The starting design is an antibody Fv modelled against a DUF6385 domain-containing protein from Bacillales. Its long CDR-H3 lies along a target strand, CDR-H2 covers the adjoining sheet face, and the light chain sits at one edge.

Target: MLGATITTGTLSSVTAISQKSFLEQETLGITTADALTPLSPVTTSILGLYSFFVYNSGTNPVNTQVEVSADGTHYFVDTISIDPLAAGSVDVLVPARFLKYTRLSYSSTTPGSPSTIDVIVNAQGT

Starting design: VH: QVQLQESGPGLVKPSETLSLTCTVSGGSSFDRGSFLGWIRQPPGKGLEWIGSIVSAVFIFYNPSLKSRVTISVDTSKNQFSLKMNSMTAADTAVYYCARQDPEPYGSGRFRFLFPFDYWGQGTLVTVSS VL: QSALTQPPSVSGAPGQRVAISCTGSSANIGAGSLVHWYQQLPRTAPKLLIYGADKRASGVPDRFSGSQSGTSASLVITGLQPEDEADYFCQSNRDTPFALVFGTGTKVTVL

The two are predicted to dock like this:
């Protein structure tokens, strides 16, 4: 079961004169698998600053990557560093390319050794 | 070198709202690589995490305080703010802002372990009628 | 919200070894969340001492060491010196709900 504390993935008046969030979505308590597994894609056809927060709350390392697609079917890796995310650590992943669809994919680094991750996607206007 | 300075009132009346500001200087401006937190310490007691903002966009709150706390950032002023509603005598404490810089390890990636390696001096907030 | 439990105080003579425990649960330390340690001298802000369970922050003497196993962590000070008299706090994060949690604090007294 995903740990479903749902924060509304909507625009919020966050703060500062120049910042607006127009998307925030959470997927909490994901159990990783050996196979590379994508989360549901975000439609990134609206220009903005997109970020993926990934927290490894479990005990084993996790591979993560951001993937982009023009058609929603064929995905290419955008973020290229593959150093595993250790237990208790957070990565924030910022895509370099802007295509229509963007998603996070994850896998257990060590076969048979799952972990638990939380993923939050945020987008802000320029 | 990163420096943090808390500012705001030292005295707040019961039921009113505390508003504190942390100004960050001597390092990178607030960006995707920043992790900032508010921590408080009642006199003679331990530390309590209030909330944090990661990469200027991801906000997390202590669940026990979440209903009355708002954290925000003004990137143009390098300021990090706390508002806490419905103050009581139990909220009398030294309030600290604190920061962790990430370990960069690739294009578009920022890694955090959640230690606070830069702290402000703290500001005492007293809740009294 | 559960704090990480530390002994309220420990003491030692100069040159001795003291250890400070930090006890959590399966929801934080036992889930793999790494423990950080802070030193707080009187009337000052906390200062990062150990991070990532066992890594010393810049400028921290090697007489300070950390470790973590199961649901607990430990800070050890060998060769205890008068300037080590301070409050020490552990800190971790936890699984669900996500939060940063501090330990209850330990006063180290140098005799």
């Amino acid at each position: 079961m995903l740990g479903a504390t749902i924060t509304t993935g909507t625009l919020s008046s966050v703060t500062a004169i120049s910042q607006k969030s127009f998307l925030e979505q959470e997927t909490l308590g994901i159990t990783t698998a050996d196979a590379l597994t994508p989360l549901s894609p975000v439609t990134t056809s609206i220009l903005g600053l997109y970020s993926f927060f990934v927290y490894n709350s479990g005990t084993n390392p996790v591979n993560t990557q951001v993937e982009v697609s023009a058609d929603g079917t064929h995905y290419f890796v955008d973020t290229i560093s593959i150093d595993p995310l250790a237990a208790g650590s957070v990565d924030v992943l910022v895509p370099a390319r802007f295509l229509k669809y963007t998603r996070l994919s994850y896998s257990s680094t060590t076969p048979g050794s799952p972990s638990t991750i939380d993923v939050i996607v945020n987008a802000q206007g320029t | 070198q990163v420096q943090l300075q808390e500012s705001g009132p030292g005295l707040v009346k019961p039921s009113e709202t505390l508003s504190l500001t942390c100004t960050v200087s001597g390092g990178s401006s607030f960006d995707r690589g920043s992790f900032l937190g508010w921590i408080r310490q009642p006199p003679g007691k331990g530390l309590e995490w209030i909330g944090s903002i990661v990469s200027a966009v991801f906000i997390f709150y202590n669940p026990s305080l979440k209903s009355r706390v708002t954290i925000s950032v003004d990137t143009s002023k390098n300021q990090f703010s706390l508002k806490m509603n419905s103050m009581t005598a139990a909220d009398t404490a030294v309030y600290y802002c604190a920061r962790q810089d990430p370990e960069p390890y690739g294009s578009g990636r920022f890694r955090f372990l959640f230690p606070f390696d830069y702290w402000g001096q703290g500001t005492l907030v007293t809740v009294s009628s | 919200q559960s704090a990480l439990t530390q002994p309220p105080s420990v003491s030692g003579a100069p040159g001795q070894r003291v250890a400070i425990s930090c006890t959590g649960s399966s929801a934080n330390i036992g889930a793999g969340s790494l423990v950080h340690w802070y030193q707080q001298l009187p009337r000052t802000a906390p200062k990062l001492l150990i991070y990532g369970a066992d890594k010393r922050a810049s400028g921290v003497p090697d007489r300070f060491s950390g470790s973590q196993s199961g649901t607990s962590a430990s800070l050890v000070i060998t060769g205890l010196q008068p300037e080590d008299e301070a409050d020490y706090f552990c800190q971790s994060n936890r699984d669900t709900p996500f939060a940063l949690v501090f330990g209850t604090g330990t006063k180290v007294t140098v005799l």

HC and LC mark heavy- and light-chain residues; unmarked residues are the target's. Numbering is sequential along each chain. HC Gly108, HC Phe110 and HC Phe112 pair backbone to backbone with Val94, Val92 and Val90, while HC Phe58 rests against Phe53, Val92 and Ile120. All structures and binding effects here are computed rather than measured, and may be mistaken.

## Step 1

With HC arginine 32 to valine, HC serine 107 to leucine and LC aspartate 95 to lysine, predicted binding weakens sharply. Originally HC Arg32 lies against Val94, LC Asp95 hydrogen-bonds to Ser57, and HC Ser107 has no stable partner. The variant cannot be placed reliably, leaving the cause open.

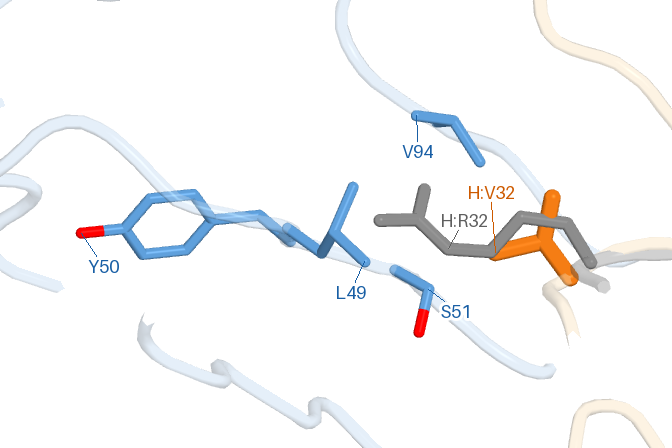
HC arginine 32 to valine near Ser51 and Val94, with the old side chain gray, the new orange and target residues blue. Dashes in these pictures mark polar contacts in a single prediction; the text counts only contacts that most of the models share.

## Step 2

The predicted outcome for HC valine 54 to isoleucine, HC phenylalanine 60 to valine and LC arginine 94 to tryptophan is a large loss against the start. Both original HC residues touch Phe53, HC Phe60 also reaches Ile120, and LC Arg94 grazes Tyr55. Removing the ring may uncover that hydrophobic patch, though no dependable pose confirms it.

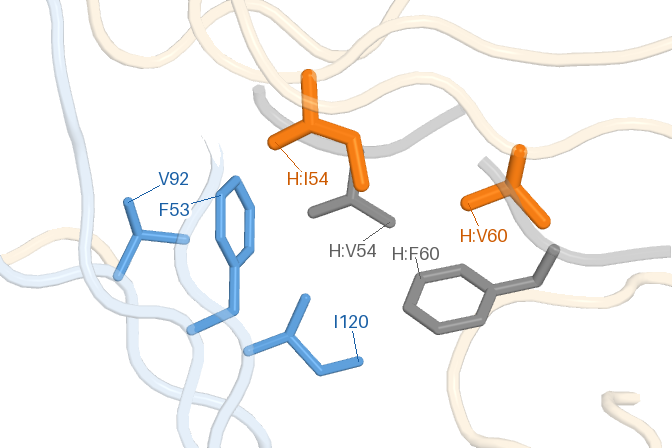
HC valine 54 to isoleucine and HC phenylalanine 60 to valine, beside Phe53, Val92 and Ile120.

## Step 3

The modelled interface for HC arginine 32 to lysine, HC tyrosine 105 to asparagine and HC arginine 111 to lysine is far worse than the starting one. HC Asn105 keeps a hydrogen bond to Asp91, but HC Lys32 leaves Val94. HC Lys111 loses arginine's salt bridge to Asp91 and its hydrogen bonds to the Asp83 and Pro84 backbone, suggesting that charge alone cannot replace the branched guanidinium group.

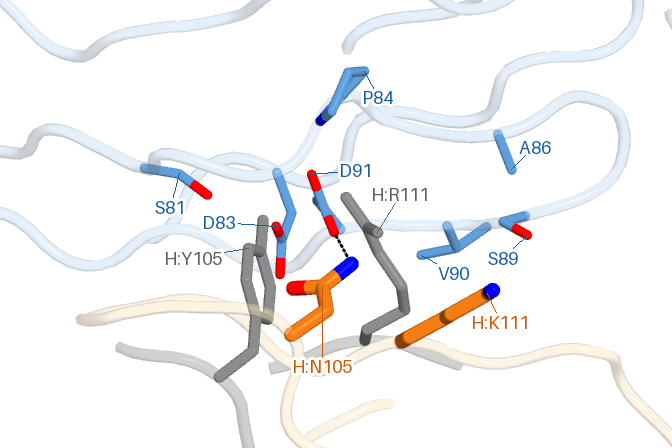
HC arginine 111 to lysine and HC tyrosine 105 to asparagine, near Asp83, Pro84 and Asp91.

## Step 4

The variant with HC glycine 106 to serine and LC proline 97 to arginine is expected to bind more strongly than the start. Neither original residue holds a contact. HC Ser106 only brushes Ile80, whereas the long LC Arg97 reaches Leu28, plausibly widening the interface. Elsewhere HC Phe110 gains packing against Val94, and HC Tyr105 releases Asp91. Both substitutions enter the working design.

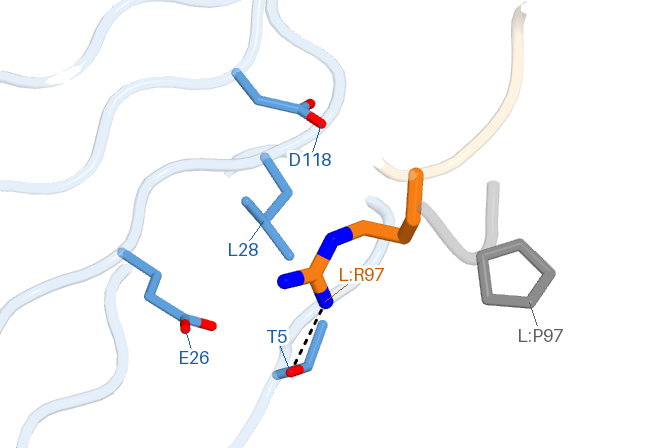
LC proline 97 to arginine, near Glu26 and Leu28.

## Step 5

With HC valine 57 to glutamate, HC tyrosine 105 to histidine and HC arginine 109 to serine, computed binding weakens. HC Glu57 trades packing on Asn122 and Gln124 for hydrogen bonds to Ser51 and Asn122, and HC His105 bonds to Ser81. HC Ser109 keeps Leu93 but lacks arginine's bonds to Thr64 and Asp91, while HC Phe112 stops packing against Val90 and Val92. The new polar contacts apparently fail to compensate.

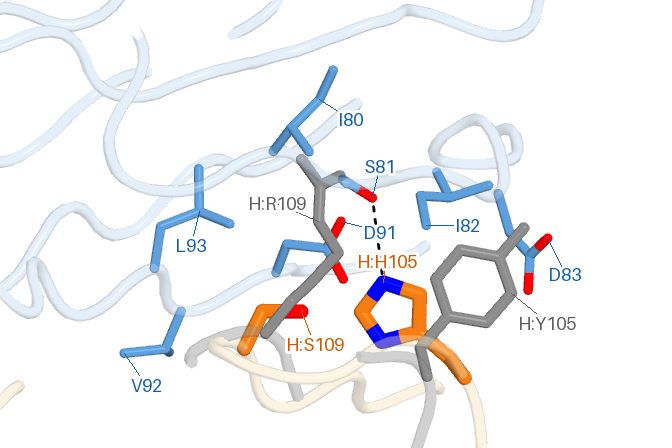
HC arginine 109 to serine and HC tyrosine 105 to histidine, near Ser81, Asp91 and Leu93.

## Step 6

For HC phenylalanine 110 to leucine, HC phenylalanine 112 to methionine and LC alanine 31 to valine, the prediction is a heavy loss against the working design. The phenylalanines cover the paired strand's valines, while LC Ala31 skims Gly58 and Thr59. The rings may stabilize the pairing, but the variant's placement is too uncertain to tell.

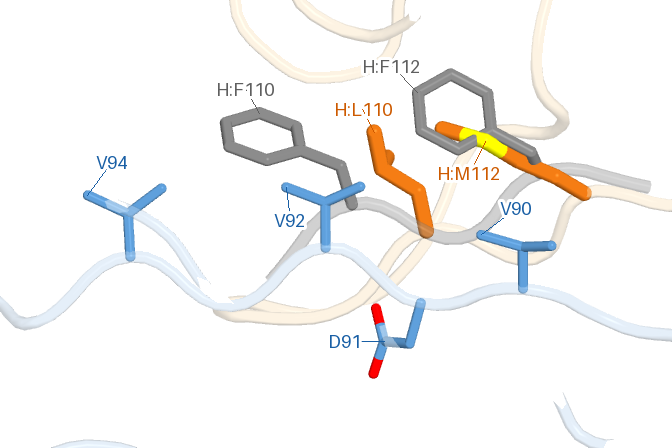
HC phenylalanine 112 to methionine and HC phenylalanine 110 to leucine, along Val90, Val92 and Val94.

## Step 7

The interface for HC arginine 109 to glutamate and HC phenylalanine 114 to histidine is predicted to be much poorer than the working design's. HC His114 still meets Val90, but HC Glu109 forfeits the Asp91 salt bridge and merely grazes Asp83. HC Gly108 also unpairs from Val94. Repulsion from the target's aspartates is a reasonable suspect.

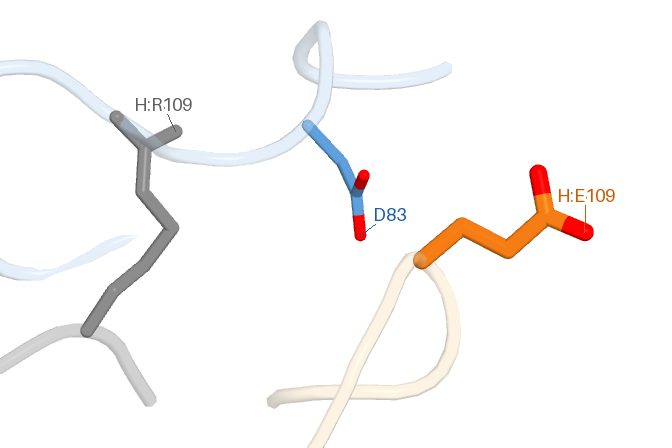
HC arginine 109 to glutamate near Asp83, with the old binder overlaid on the new pose.

## Step 8

The variant with HC phenylalanine 60 to isoleucine, HC serine 106 to arginine and LC aspartate 95 to glutamate is expected to bind far more weakly than the working design. Of the replaced residues, only HC Phe60 is well engaged, on Phe53 and Ile120. Suspicion again falls on losing its ring, although no trustworthy pose emerges.

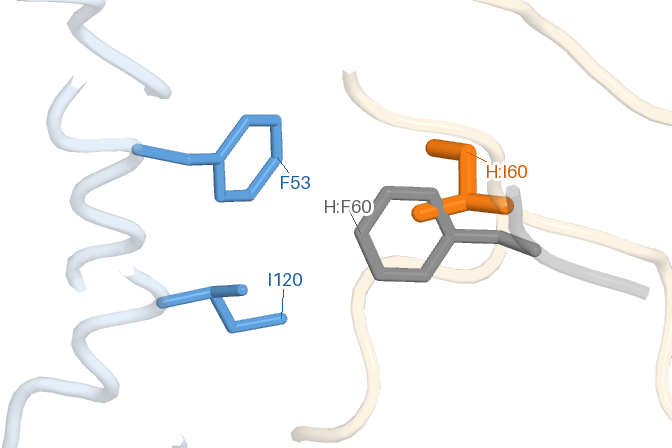
HC phenylalanine 60 to isoleucine, beside Phe53 and Ile120.

## Step 9

With HC phenylalanine 114 to histidine, LC serine 33 to tryptophan and LC arginine 97 to tyrosine, predicted binding drops steeply. Beforehand, HC Phe114 contacts Ser89 and Val90, LC Ser33 brushes Ala87 and Gly88, and LC Arg97 lies on Leu28. Tryptophan might crowd the loop, or the arginine might be missed; without a reliable pose, both are guesses.

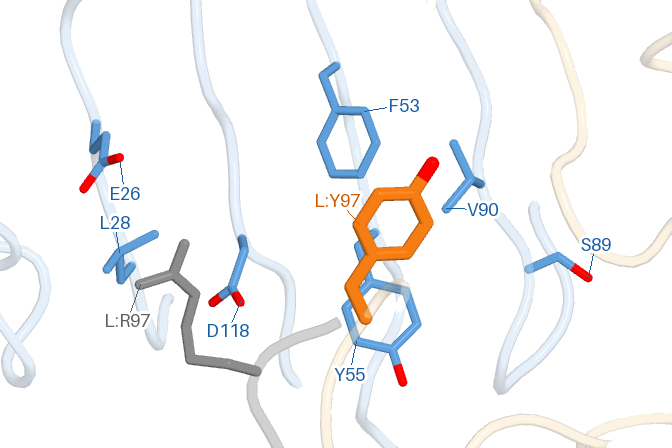
LC arginine 97 to tyrosine near Glu26 and Leu28, with the variant overlaid on the earlier pose.

## Step 10

The computed outcome for HC arginine 109 to lysine, HC phenylalanine 112 to histidine and LC arginine 94 to lysine is a large loss against the working design. Neither lysine holds a contact, so bonds to Thr64, Asp91 and Tyr55 disappear. HC His112 makes a backbone bond to Ser89 instead of Val90 and abandons the valine packing, suggesting a disturbed strand pairing.

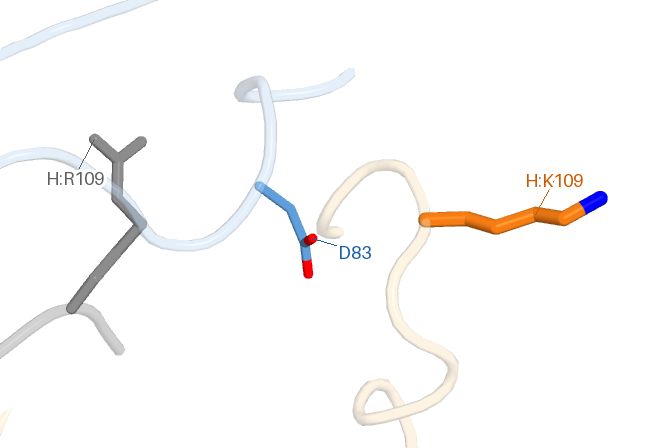
HC arginine 109 to lysine near Asp83, with the old binder overlaid on the new pose.

## Step 11

The modelled interface for HC valine 54 to isoleucine, HC phenylalanine 110 to tyrosine and LC serine 33 to tyrosine is better than the working design's. Where serine hardly reaches, LC Tyr33 packs against Ser57, Ala87 and Gly88 and hydrogen-bonds to the Ser57 and Gly58 backbone. HC Tyr110 preserves phenylalanine's contacts, HC Ile54 only skims Phe53, and HC Arg109 gains a salt bridge to Asp83. LC Tyr33 is a plausible contributor, but is never tested alone. All three substitutions carry forward.

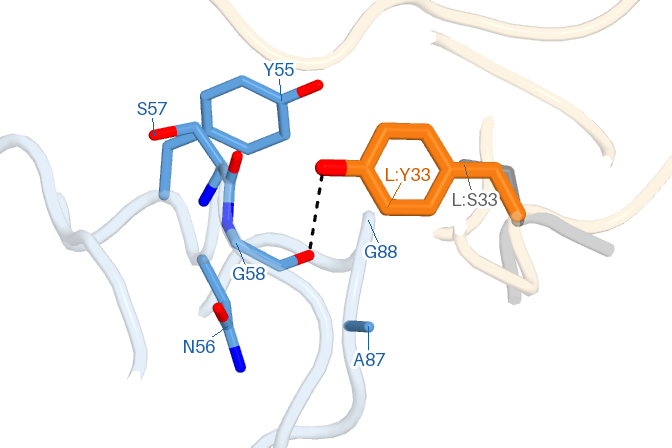
LC serine 33 to tyrosine, among Ser57, Gly58, Ala87 and Gly88.

## Step 12

The variant with HC phenylalanine 60 to methionine and HC arginine 109 to asparagine is expected to bind much more weakly than the new working design. It has no convincing placement. Presumably methionine replaces the flat ring on Phe53 poorly, or short, neutral asparagine cannot make up for the Asp83 salt bridge.

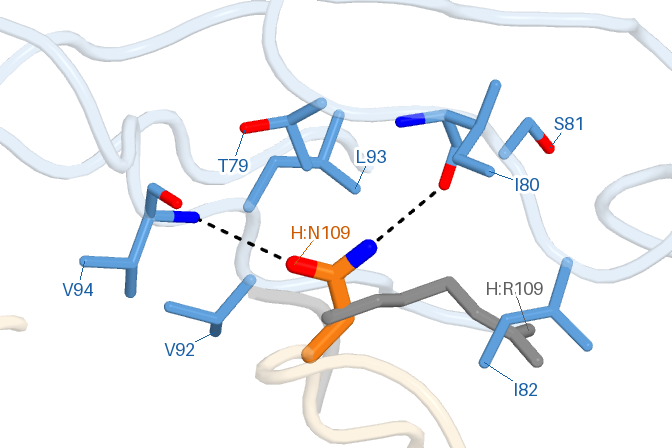
HC arginine 109 to asparagine, near Ser81 and Leu93.

## Step 13

With HC tyrosine 105 to leucine and HC phenylalanine 114 to histidine, predicted binding holds about steady. HC position 105 is unengaged either way. HC His114 leaves Val90 and HC Arg109 loses its Asp83 bridge, so both contacts seem dispensable here. That points toward the histidine's companion substitutions in steps 7 and 9, though the background differs. Neither change is kept.

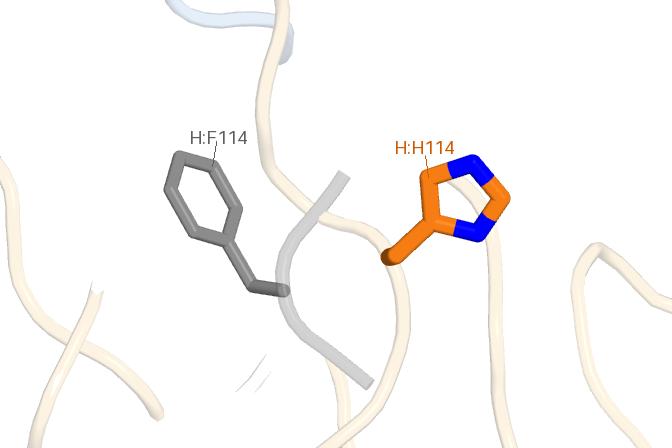
HC phenylalanine 114 to histidine, with the old binder overlaid on the new pose and no target residue close enough to draw.

## Step 14

For HC valine 57 to isoleucine and LC threonine 96 to serine, the predicted outcome is a wash. HC Ile57 meets Asn122 and Gln124 as valine does, and LC Ser96 stays at the fringe near Tyr55. The Asp83 bridge again goes without apparent cost. The working design stands.

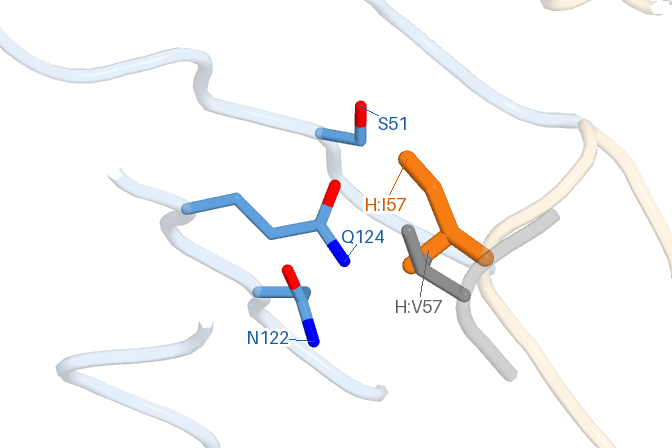
HC valine 57 to isoleucine, beside Asn122 and Gln124.

## Step 15

The computed interface for HC valine 57 to isoleucine and LC aspartate 95 to serine roughly equals the working design's. HC Ile57 packs as before, and LC Ser95, like aspartate, only brushes Tyr55 and Ser57, suggesting the negative charge adds little. Neither substitution is adopted.

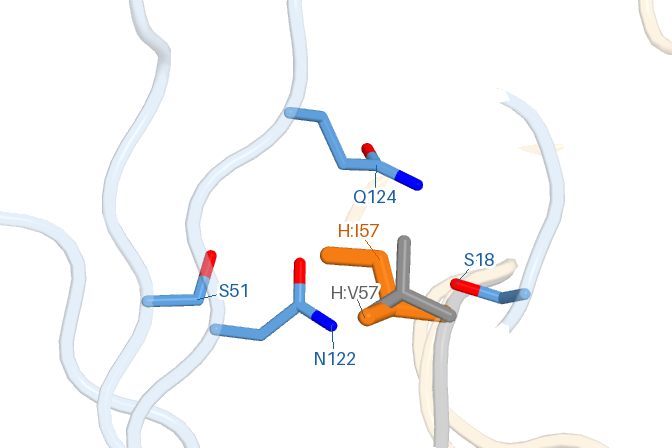
HC valine 57 to isoleucine, near Ser51, Asn122 and Gln124.

## What the predictions favor

The best design comes from step 11 and is predicted to bind far better than the start. It carries HC Ile54, HC Ser106, HC Tyr110, LC Tyr33 and LC Arg97.

Final design: VH: QVQLQESGPGLVKPSETLSLTCTVSGGSSFDRGSFLGWIRQPPGKGLEWIGSIISAVFIFYNPSLKSRVTISVDTSKNQFSLKMNSMTAADTAVYYCARQDPEPYSSGRYRFLFPFDYWGQGTLVTVSS VL: QSALTQPPSVSGAPGQRVAISCTGSSANIGAGYLVHWYQQLPRTAPKLLIYGADKRASGVPDRFSGSQSGTSASLVITGLQPEDEADYFCQSNRDTRFALVFGTGTKVTVL

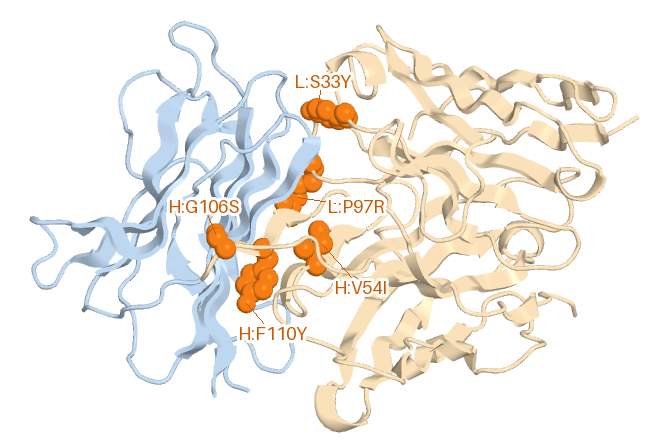
The final complex, with the target pale blue, the binder pale orange and side chains that differ from the start as orange spheres.

Substitutions always come in groups here, so preferences at single positions are inferences. The predictions favor a CDR-H3 paired with the Val90 to Val94 strand, with phenylalanine or tyrosine at HC 110, phenylalanine at HC 112, and arginines at HC 109 and 111 facing Asp83 and Asp91. HC Phe58 and HC Phe60 cover the Phe53 and Ile120 patch. At the rim, LC Tyr33 spans the Ser57 and Ala87 loops, and LC Arg97 rests on Leu28 and forms a salt bridge with Glu26.

HC 57, 105 and 114 and LC 95 and 96 appear to tolerate some change. The things to avoid are replacing HC Phe60 or HC Phe112, placing an acid near the target's aspartates, and treating lysine as equivalent to the CDR-H3 arginines.